Scientist: The target is a TROVE domain-containing protein from Actinomycetota: MGVGRRLAAGPLTAEVWTALIPTMGYMALLRNLRNFDRAGVSDEVAATVAARLADPEQVARSRQLPMRFLSAYRAAPSLRWAWALERALDASLANVPSLPGRTLVLVDRSGSMFYSEVSGNSDLTRADAAALFGTAIALRAENADLVQFGSTAKPVELRAGESVLPVVRDRFGDLGGTNTVGALRRFYRRHDRVVIVTDEQHSGRTLPGKAVPRDVPVYTWNLAGYEFGHTEGRFTFGGLSDAAFGMVPLLEAGEREVWPF

The starting nanobody, numbered sequentially along its chain, is: DVQLQASGGGSVQAGGSLRLSCVASQNSLRFYTMGWYRQVPGSQRERVALIGVDSTYYAGSVEGRFTISRDNAKNSIYLQMNNLKPEDSAVYYCRAYKFDIYWGQGTQVTVSS

This is the structural model for those sequences.
């Protein structure tokens, strides 16, 4: 049955969607959950879609990061998808690089983080994105200290094998202003690297300042930033791209000098 | 779960003022980012004002005219709306946000020329 001719004729019916679903790839399924709900696709067919979405091997092949699945969870809040998207989110941790050694992860929870959206989804704040991203890094890392910060800073407890959504939902708060240096001074303790997820613009000379030794790399994901930057072991990445994640292992192995373009 | 009750809407002439209230009946709002959104029929809800622990945000169209405030002891937030314009007419919704999103019922604001 030709998909293009049906698309030109308007929204697809539940019967047409049901016939198409077995032939649809993983990302096509994930992108169409709202359309399945609007068309009234049966619970029996939806269960087959949900099972495919939750399949760890398919999640791994998709190469999607946890953010994609959180965005999908928010966009298609139907109860029949929620369990599968939560499982897919957890399975997508396999697509996050596992960082060796000890990692300090700082997650910005200041006011501006709650008032700005990541992009492309009006319901997903920078605060949620930072919590998800930092939690994913920390759960995948060999050894991590996860810290949320604002005016003050406090640790976020993690347990091995823990589901990501409960951590993001229940263990992060709104911590007011922004005191990144204070958080570093309290929590940096001979880590092999520091990861910071924030929306604040800071000069490389100012942050991380003297709080982190110069020979310890600091990687900053600036959710308001637009370009990669590097000055003497201080790296800044704009947004939450797969390329930025892949670059951390490469930079630390010293396999080549890296420019983001 | 958080249950929110919005009130204080009504009709007013352009240039007038209204104060909206939103109270939670069951949970402390102290740790939530709270806010007001508005919706005109046929359009998406838009952010009007947000209040966090120690910061506020205002949409550009309302900045200087609207003031959001929080009273944690009364488990309430307020929106003081001054110098109202016809384009401020909408259903206003309060929202509580920590990760999950909770909405109150809307309250109608109508500003006549």

All structures and binding outcomes here are computed, not measured.

For the first trial, would you label Thr33→Leu in the binder's CDR1 beneficial, detrimental or neutral?

Colleague: Detrimental, by prediction. Thr33 rests against the target's Phe114, and with leucine no reliable binding arrangement emerges. The larger side chain may not fit there.

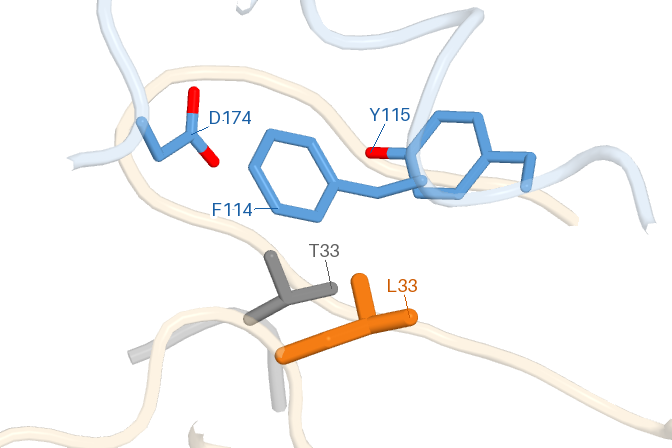
Thr33→Leu near target Phe114, Tyr115 and Asp174, with the old side chain gray, the new one orange and target residues blue. Throughout, dashed lines are the polar contacts of just the one model drawn; the text goes by what most predictions agree on, which may be fewer bonds.

Scientist: Is Val53→Lys in CDR2 likely to strengthen binding?

Colleague: Yes, it is predicted to, and it joins the working design. Like valine, lysine lies against the target's loop residue Asp174 and keeps a backbone hydrogen bond to it. Those unchanged contacts don't explain the gain, though a positive charge near aspartate may help.

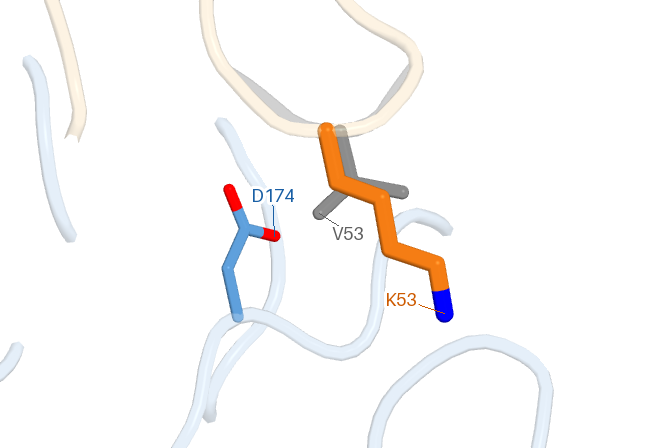
Val53→Lys beside target Asp174.

Scientist: Does Asp100→Glu in CDR3 damage the interface?

Colleague: Yes, predicted binding suffers, so Asp100 stays. Aspartate forms a salt bridge with the target's Arg169, whereas the longer glutamate only grazes Tyr73 and Arg74. In this setting, the extra length seems to cost the bridge without providing a replacement.

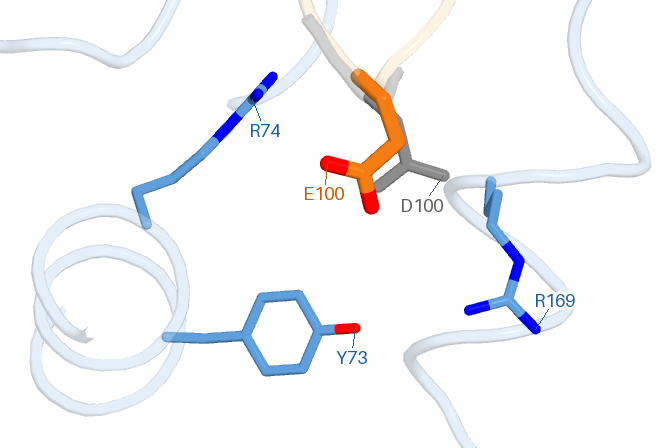
Asp100→Glu with target Tyr73, Arg74 and Arg169.

Scientist: How does Arg95→Thr/Phe99→Lys, both in CDR3, alter the interaction?

Colleague: The modelled interaction is greatly diminished, with no convincing complex. Arg95 has no stable target contact, while Phe99 nestles among the target's Leu70, Asp128, Val168 and Arg169. Lysine plausibly suits that partly hydrophobic pocket poorly, but this trial can't separate the two mutations.

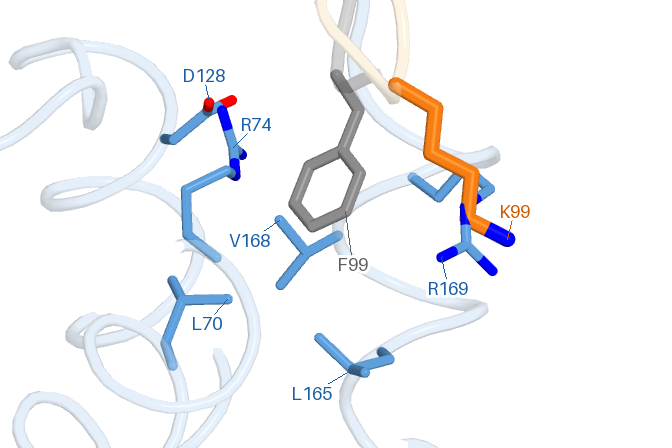
Phe99→Lys laid onto the earlier design's pose, with target Leu70, Arg74, Asp128, Leu165, Val168 and Arg169.

Scientist: Would you expect Gly52→Phe/Tyr57→Pro in CDR2, together with Tyr97→His in CDR3, to bind less well than the working design?

Colleague: Yes, much weaker binding is expected, and the binder finds no dependable placement. Beforehand, Gly52's backbone hydrogen-bonds to the target's Tyr115, Tyr57 leans on that same residue, and Tyr97 hydrogen-bonds to the target's Thr125 and Asp128. Phenylalanine could crowd CDR2, proline could distort it, and histidine may fall short of those partners.

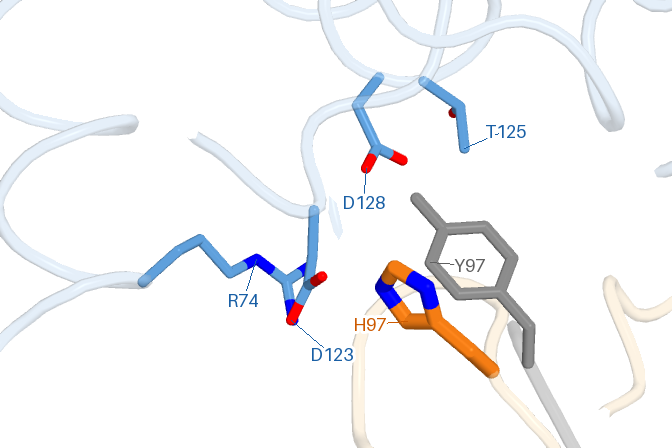
Tyr97→His with target Arg74, Asp123, Thr125 and Asp128.

Scientist: Which label fits Ser55→Trp/Tyr57→Lys in CDR2, combined with Asp100→Glu?

Colleague: Beneficial in the predictions, and all three carry forward. Ser55 hydrogen-bonds to the target's Tyr115, while tryptophan instead covers Gly111 and Phe114 and hydrogen-bonds to Asp174. Lys57 still contacts Tyr115, and Glu100 trades the Arg169 bridge for a hydrogen bond to the target's Tyr73.

Elsewhere, the binder's Thr33 and Gly52 lose contacts with Tyr115, and Tyr97 gains packing against the target's Arg74. Tryptophan's broad surface could explain the gain, but no mutation is isolated here. Notice that a mutation unfavorable alone, Asp100→Glu, can be part of a better combination.

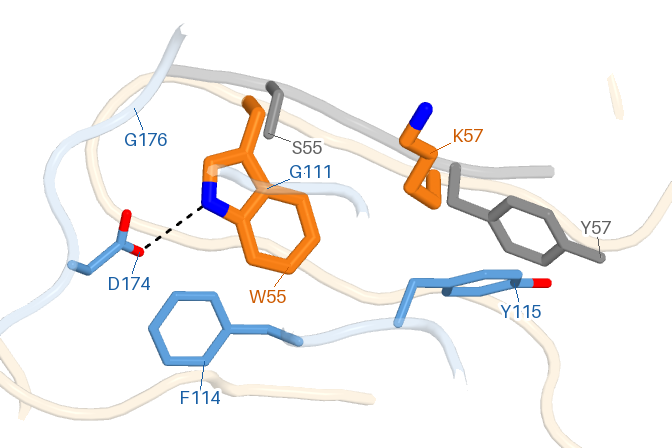
Ser55→Trp/Tyr57→Lys with target Gly111, Phe114, Tyr115, Asp174 and Gly176.

Scientist: Is Tyr97→Phe/Phe99→Val likely to improve binding?

Colleague: No, it is predicted to weaken it sharply. Without the hydroxyl, residue 97 still touches the target's Thr125 but loses its hydrogen bonds to Arg74, Thr125 and Asp128. Valine keeps the backbone bond to Arg74 and packs against Val168 and Arg169, but no longer reaches Leu70, Tyr73, Asp128 or Leu165. The binder's Arg95 also comes close to the like-charged Arg74. A new salt bridge from Glu100 to Arg169 apparently can't compensate.

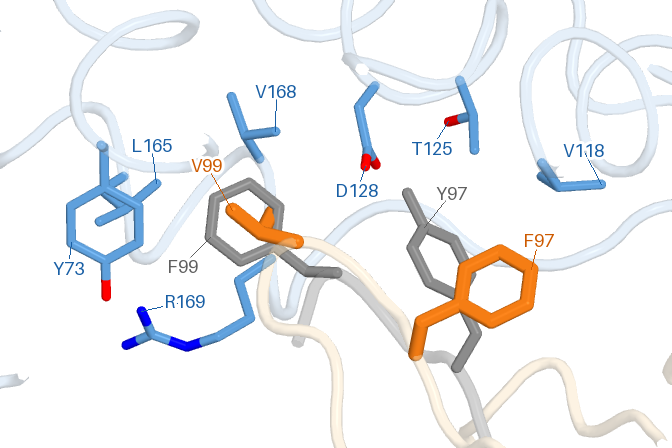
Tyr97→Phe/Phe99→Val with target Tyr73, Val118, Thr125, Asp128, Leu165, Val168 and Arg169.

Scientist: Does Tyr58→Trp in CDR2 harm the interface?

Colleague: No, predicted binding holds about level, and the working design keeps Tyr58. That tyrosine has no consistent target contact. With tryptophan, its backbone hydrogen-bonds to the target's Tyr115, which the binder's framework Arg47 also engages. Meanwhile, Tyr97 loses the target's Arg74 and Phe99 loses Tyr73, so gains and losses may cancel.

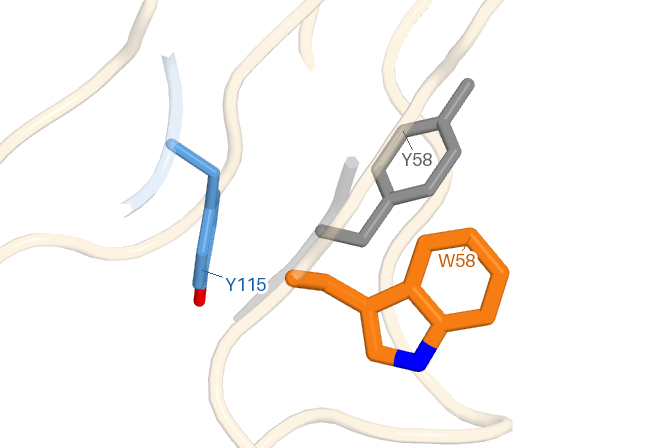
Tyr58→Trp beside target Tyr115.

Scientist: What does Tyr97→Gly/Ile101→Gly in CDR3 do to the interaction?

Colleague: It is greatly diminished in the prediction. Neither glycine holds a target contact. Tyr97 gives up its bonds to the target's Arg74, Thr125 and Asp128, whereas Ile101 only brushes Arg74 to begin with. That points toward the tyrosine, though two glycines could also loosen the loop.

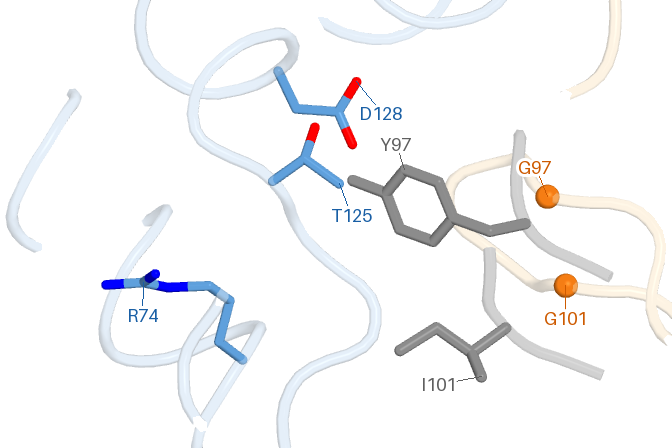
Tyr97→Gly/Ile101→Gly with target Arg74, Thr125 and Asp128.

Scientist: Would you anticipate weaker binding from Leu50→Ile/Lys57→Tyr in CDR2?

Colleague: No, better binding is predicted, and this becomes the working design. Both positions contact the target's Tyr115 before and after. The binder's Arg47 now packs there too, and Tyr97 exchanges its contacts with the target's Arg74 for packing against Phe114. Isoleucine and the restored tyrosine may fit around Tyr115 more snugly, though their contributions can't be separated.

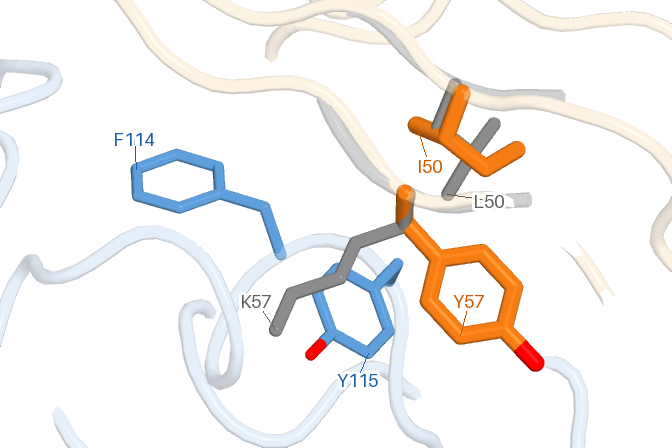
Leu50→Ile/Lys57→Tyr with target Phe114 and Tyr115.

Scientist: Is Trp55→Gly/Glu100→Phe/Ile101→Asp beneficial, detrimental or neutral?

Colleague: Strongly detrimental, as modelled, with no trustworthy binding arrangement. Glycine removes the ring spanning the target's Gly111, Phe114, Tyr115 and Asp174. Phenylalanine can't reproduce Glu100's hydrogen bond to Tyr73, and aspartate puts a negative charge where Ile101 skims the target's Arg74 and Asp123. Any of these could contribute.

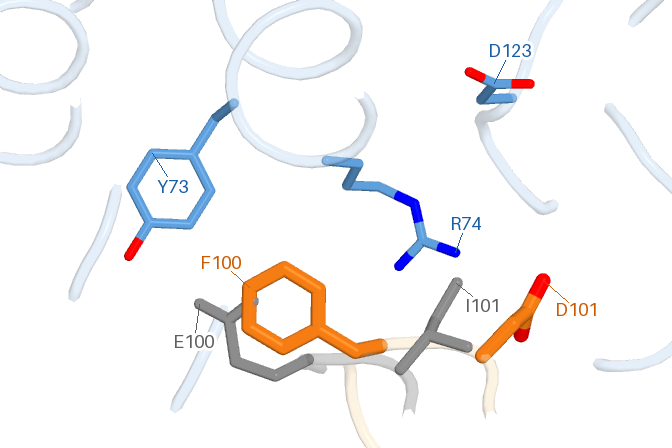
Glu100→Phe/Ile101→Asp with target Tyr73, Arg74 and Asp123.

Scientist: Is Tyr97→Gly alone likely to strengthen binding?

Colleague: No, predicted binding is far weaker. Tyrosine's packing against the target's Phe114, Thr125 and Asp128 disappears, along with its hydrogen bonds to the latter two. Losing this side chain is costly even with Ile101 intact.

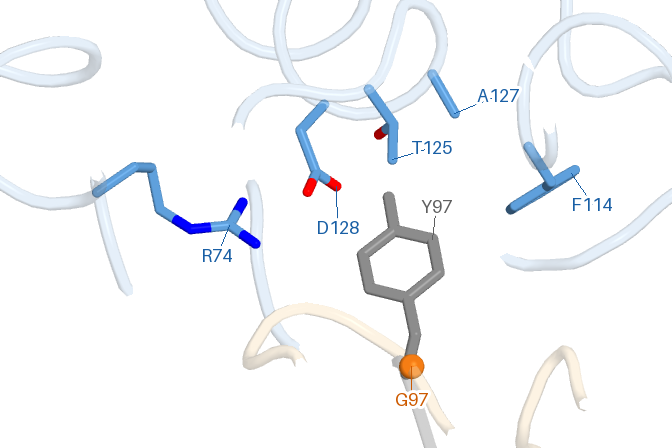
Tyr97→Gly with target Arg74, Phe114, Thr125, Ala127 and Asp128.

Scientist: Does Trp55→Thr damage the interface?

Colleague: Yes, modelled binding suffers badly. Threonine touches the target's Gly111 and Gly176 but loses Phe114, Tyr115 and the hydrogen bond to Asp174. The binder's Phe99 also slips away from the target's Leu165. This single mutation supports a major role for tryptophan, probably because it reaches both the helix and the neighboring loop.

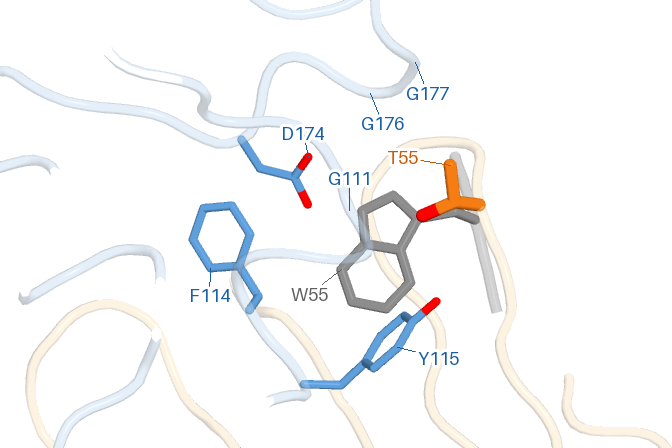
Trp55→Thr with target Gly111, Phe114, Tyr115, Asp174, Gly176 and Gly177.

Scientist: How does Arg95→Gln alter the interaction?

Colleague: The predicted interaction is greatly diminished, and no credible complex forms. Contacts don't explain this, since Arg95 has no lasting target partner. It may support the shape of CDR3. This also means the earlier Arg95→Thr/Phe99→Lys result can't be pinned on lysine alone.

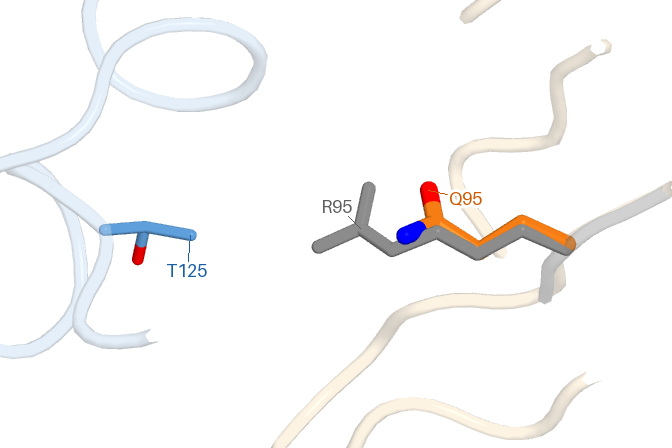
Arg95→Gln laid onto the earlier design's pose, with target Thr125.

Scientist: Which design comes out best overall?

Colleague: The one carrying Leu50→Ile/Val53→Lys/Ser55→Trp/Asp100→Glu, with Tyr57 restored. It is predicted to bind far better than the start, with moderate confidence in its interface. Its sequence is: DVQLQASGGGSVQAGGSLRLSCVASQNSLRFYTMGWYRQVPGSQRERVAIIGKDWTYYAGSVEGRFTISRDNAKNSIYLQMNNLKPEDSAVYYCRAYKFEIYWGQGTQVTVSS

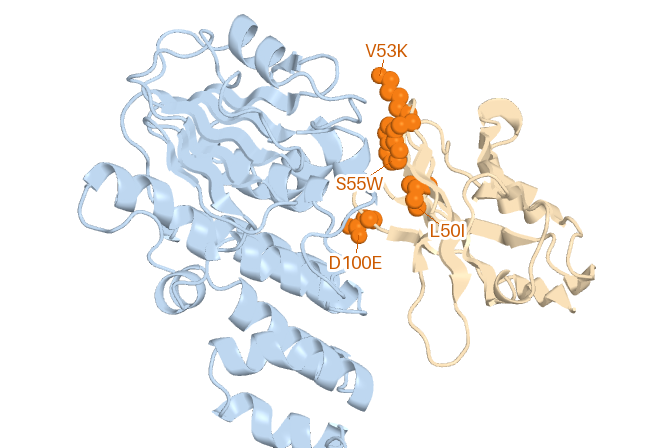
The final complex, with the target pale blue, the binder pale orange and side chains that differ from the start as orange spheres.

Scientist: So what does this target want from a binder?

Colleague: The predictions favor aromatic side chains at three binder positions. Trp55 covers the target's Phe114 and Tyr115 while bonding to Asp174. Tyr97 supplies a ring and a hydroxyl for Thr125 and Asp128. Phe99 fills the pocket around Leu70, Leu165 and Val168, although it is only ever changed alongside another residue.

Around these, the predictions favor the binder's Arg47, Ile50 and Tyr57 against the target's Tyr115, and Lys53 beside Asp174. An acidic residue at binder position 100 can reach Arg169 or Tyr73, with the preferred length apparently depending on other mutations. They disfavor shrinking the aromatic anchors, putting leucine at 33, and replacing Arg95, even though it makes no steady contact with the target.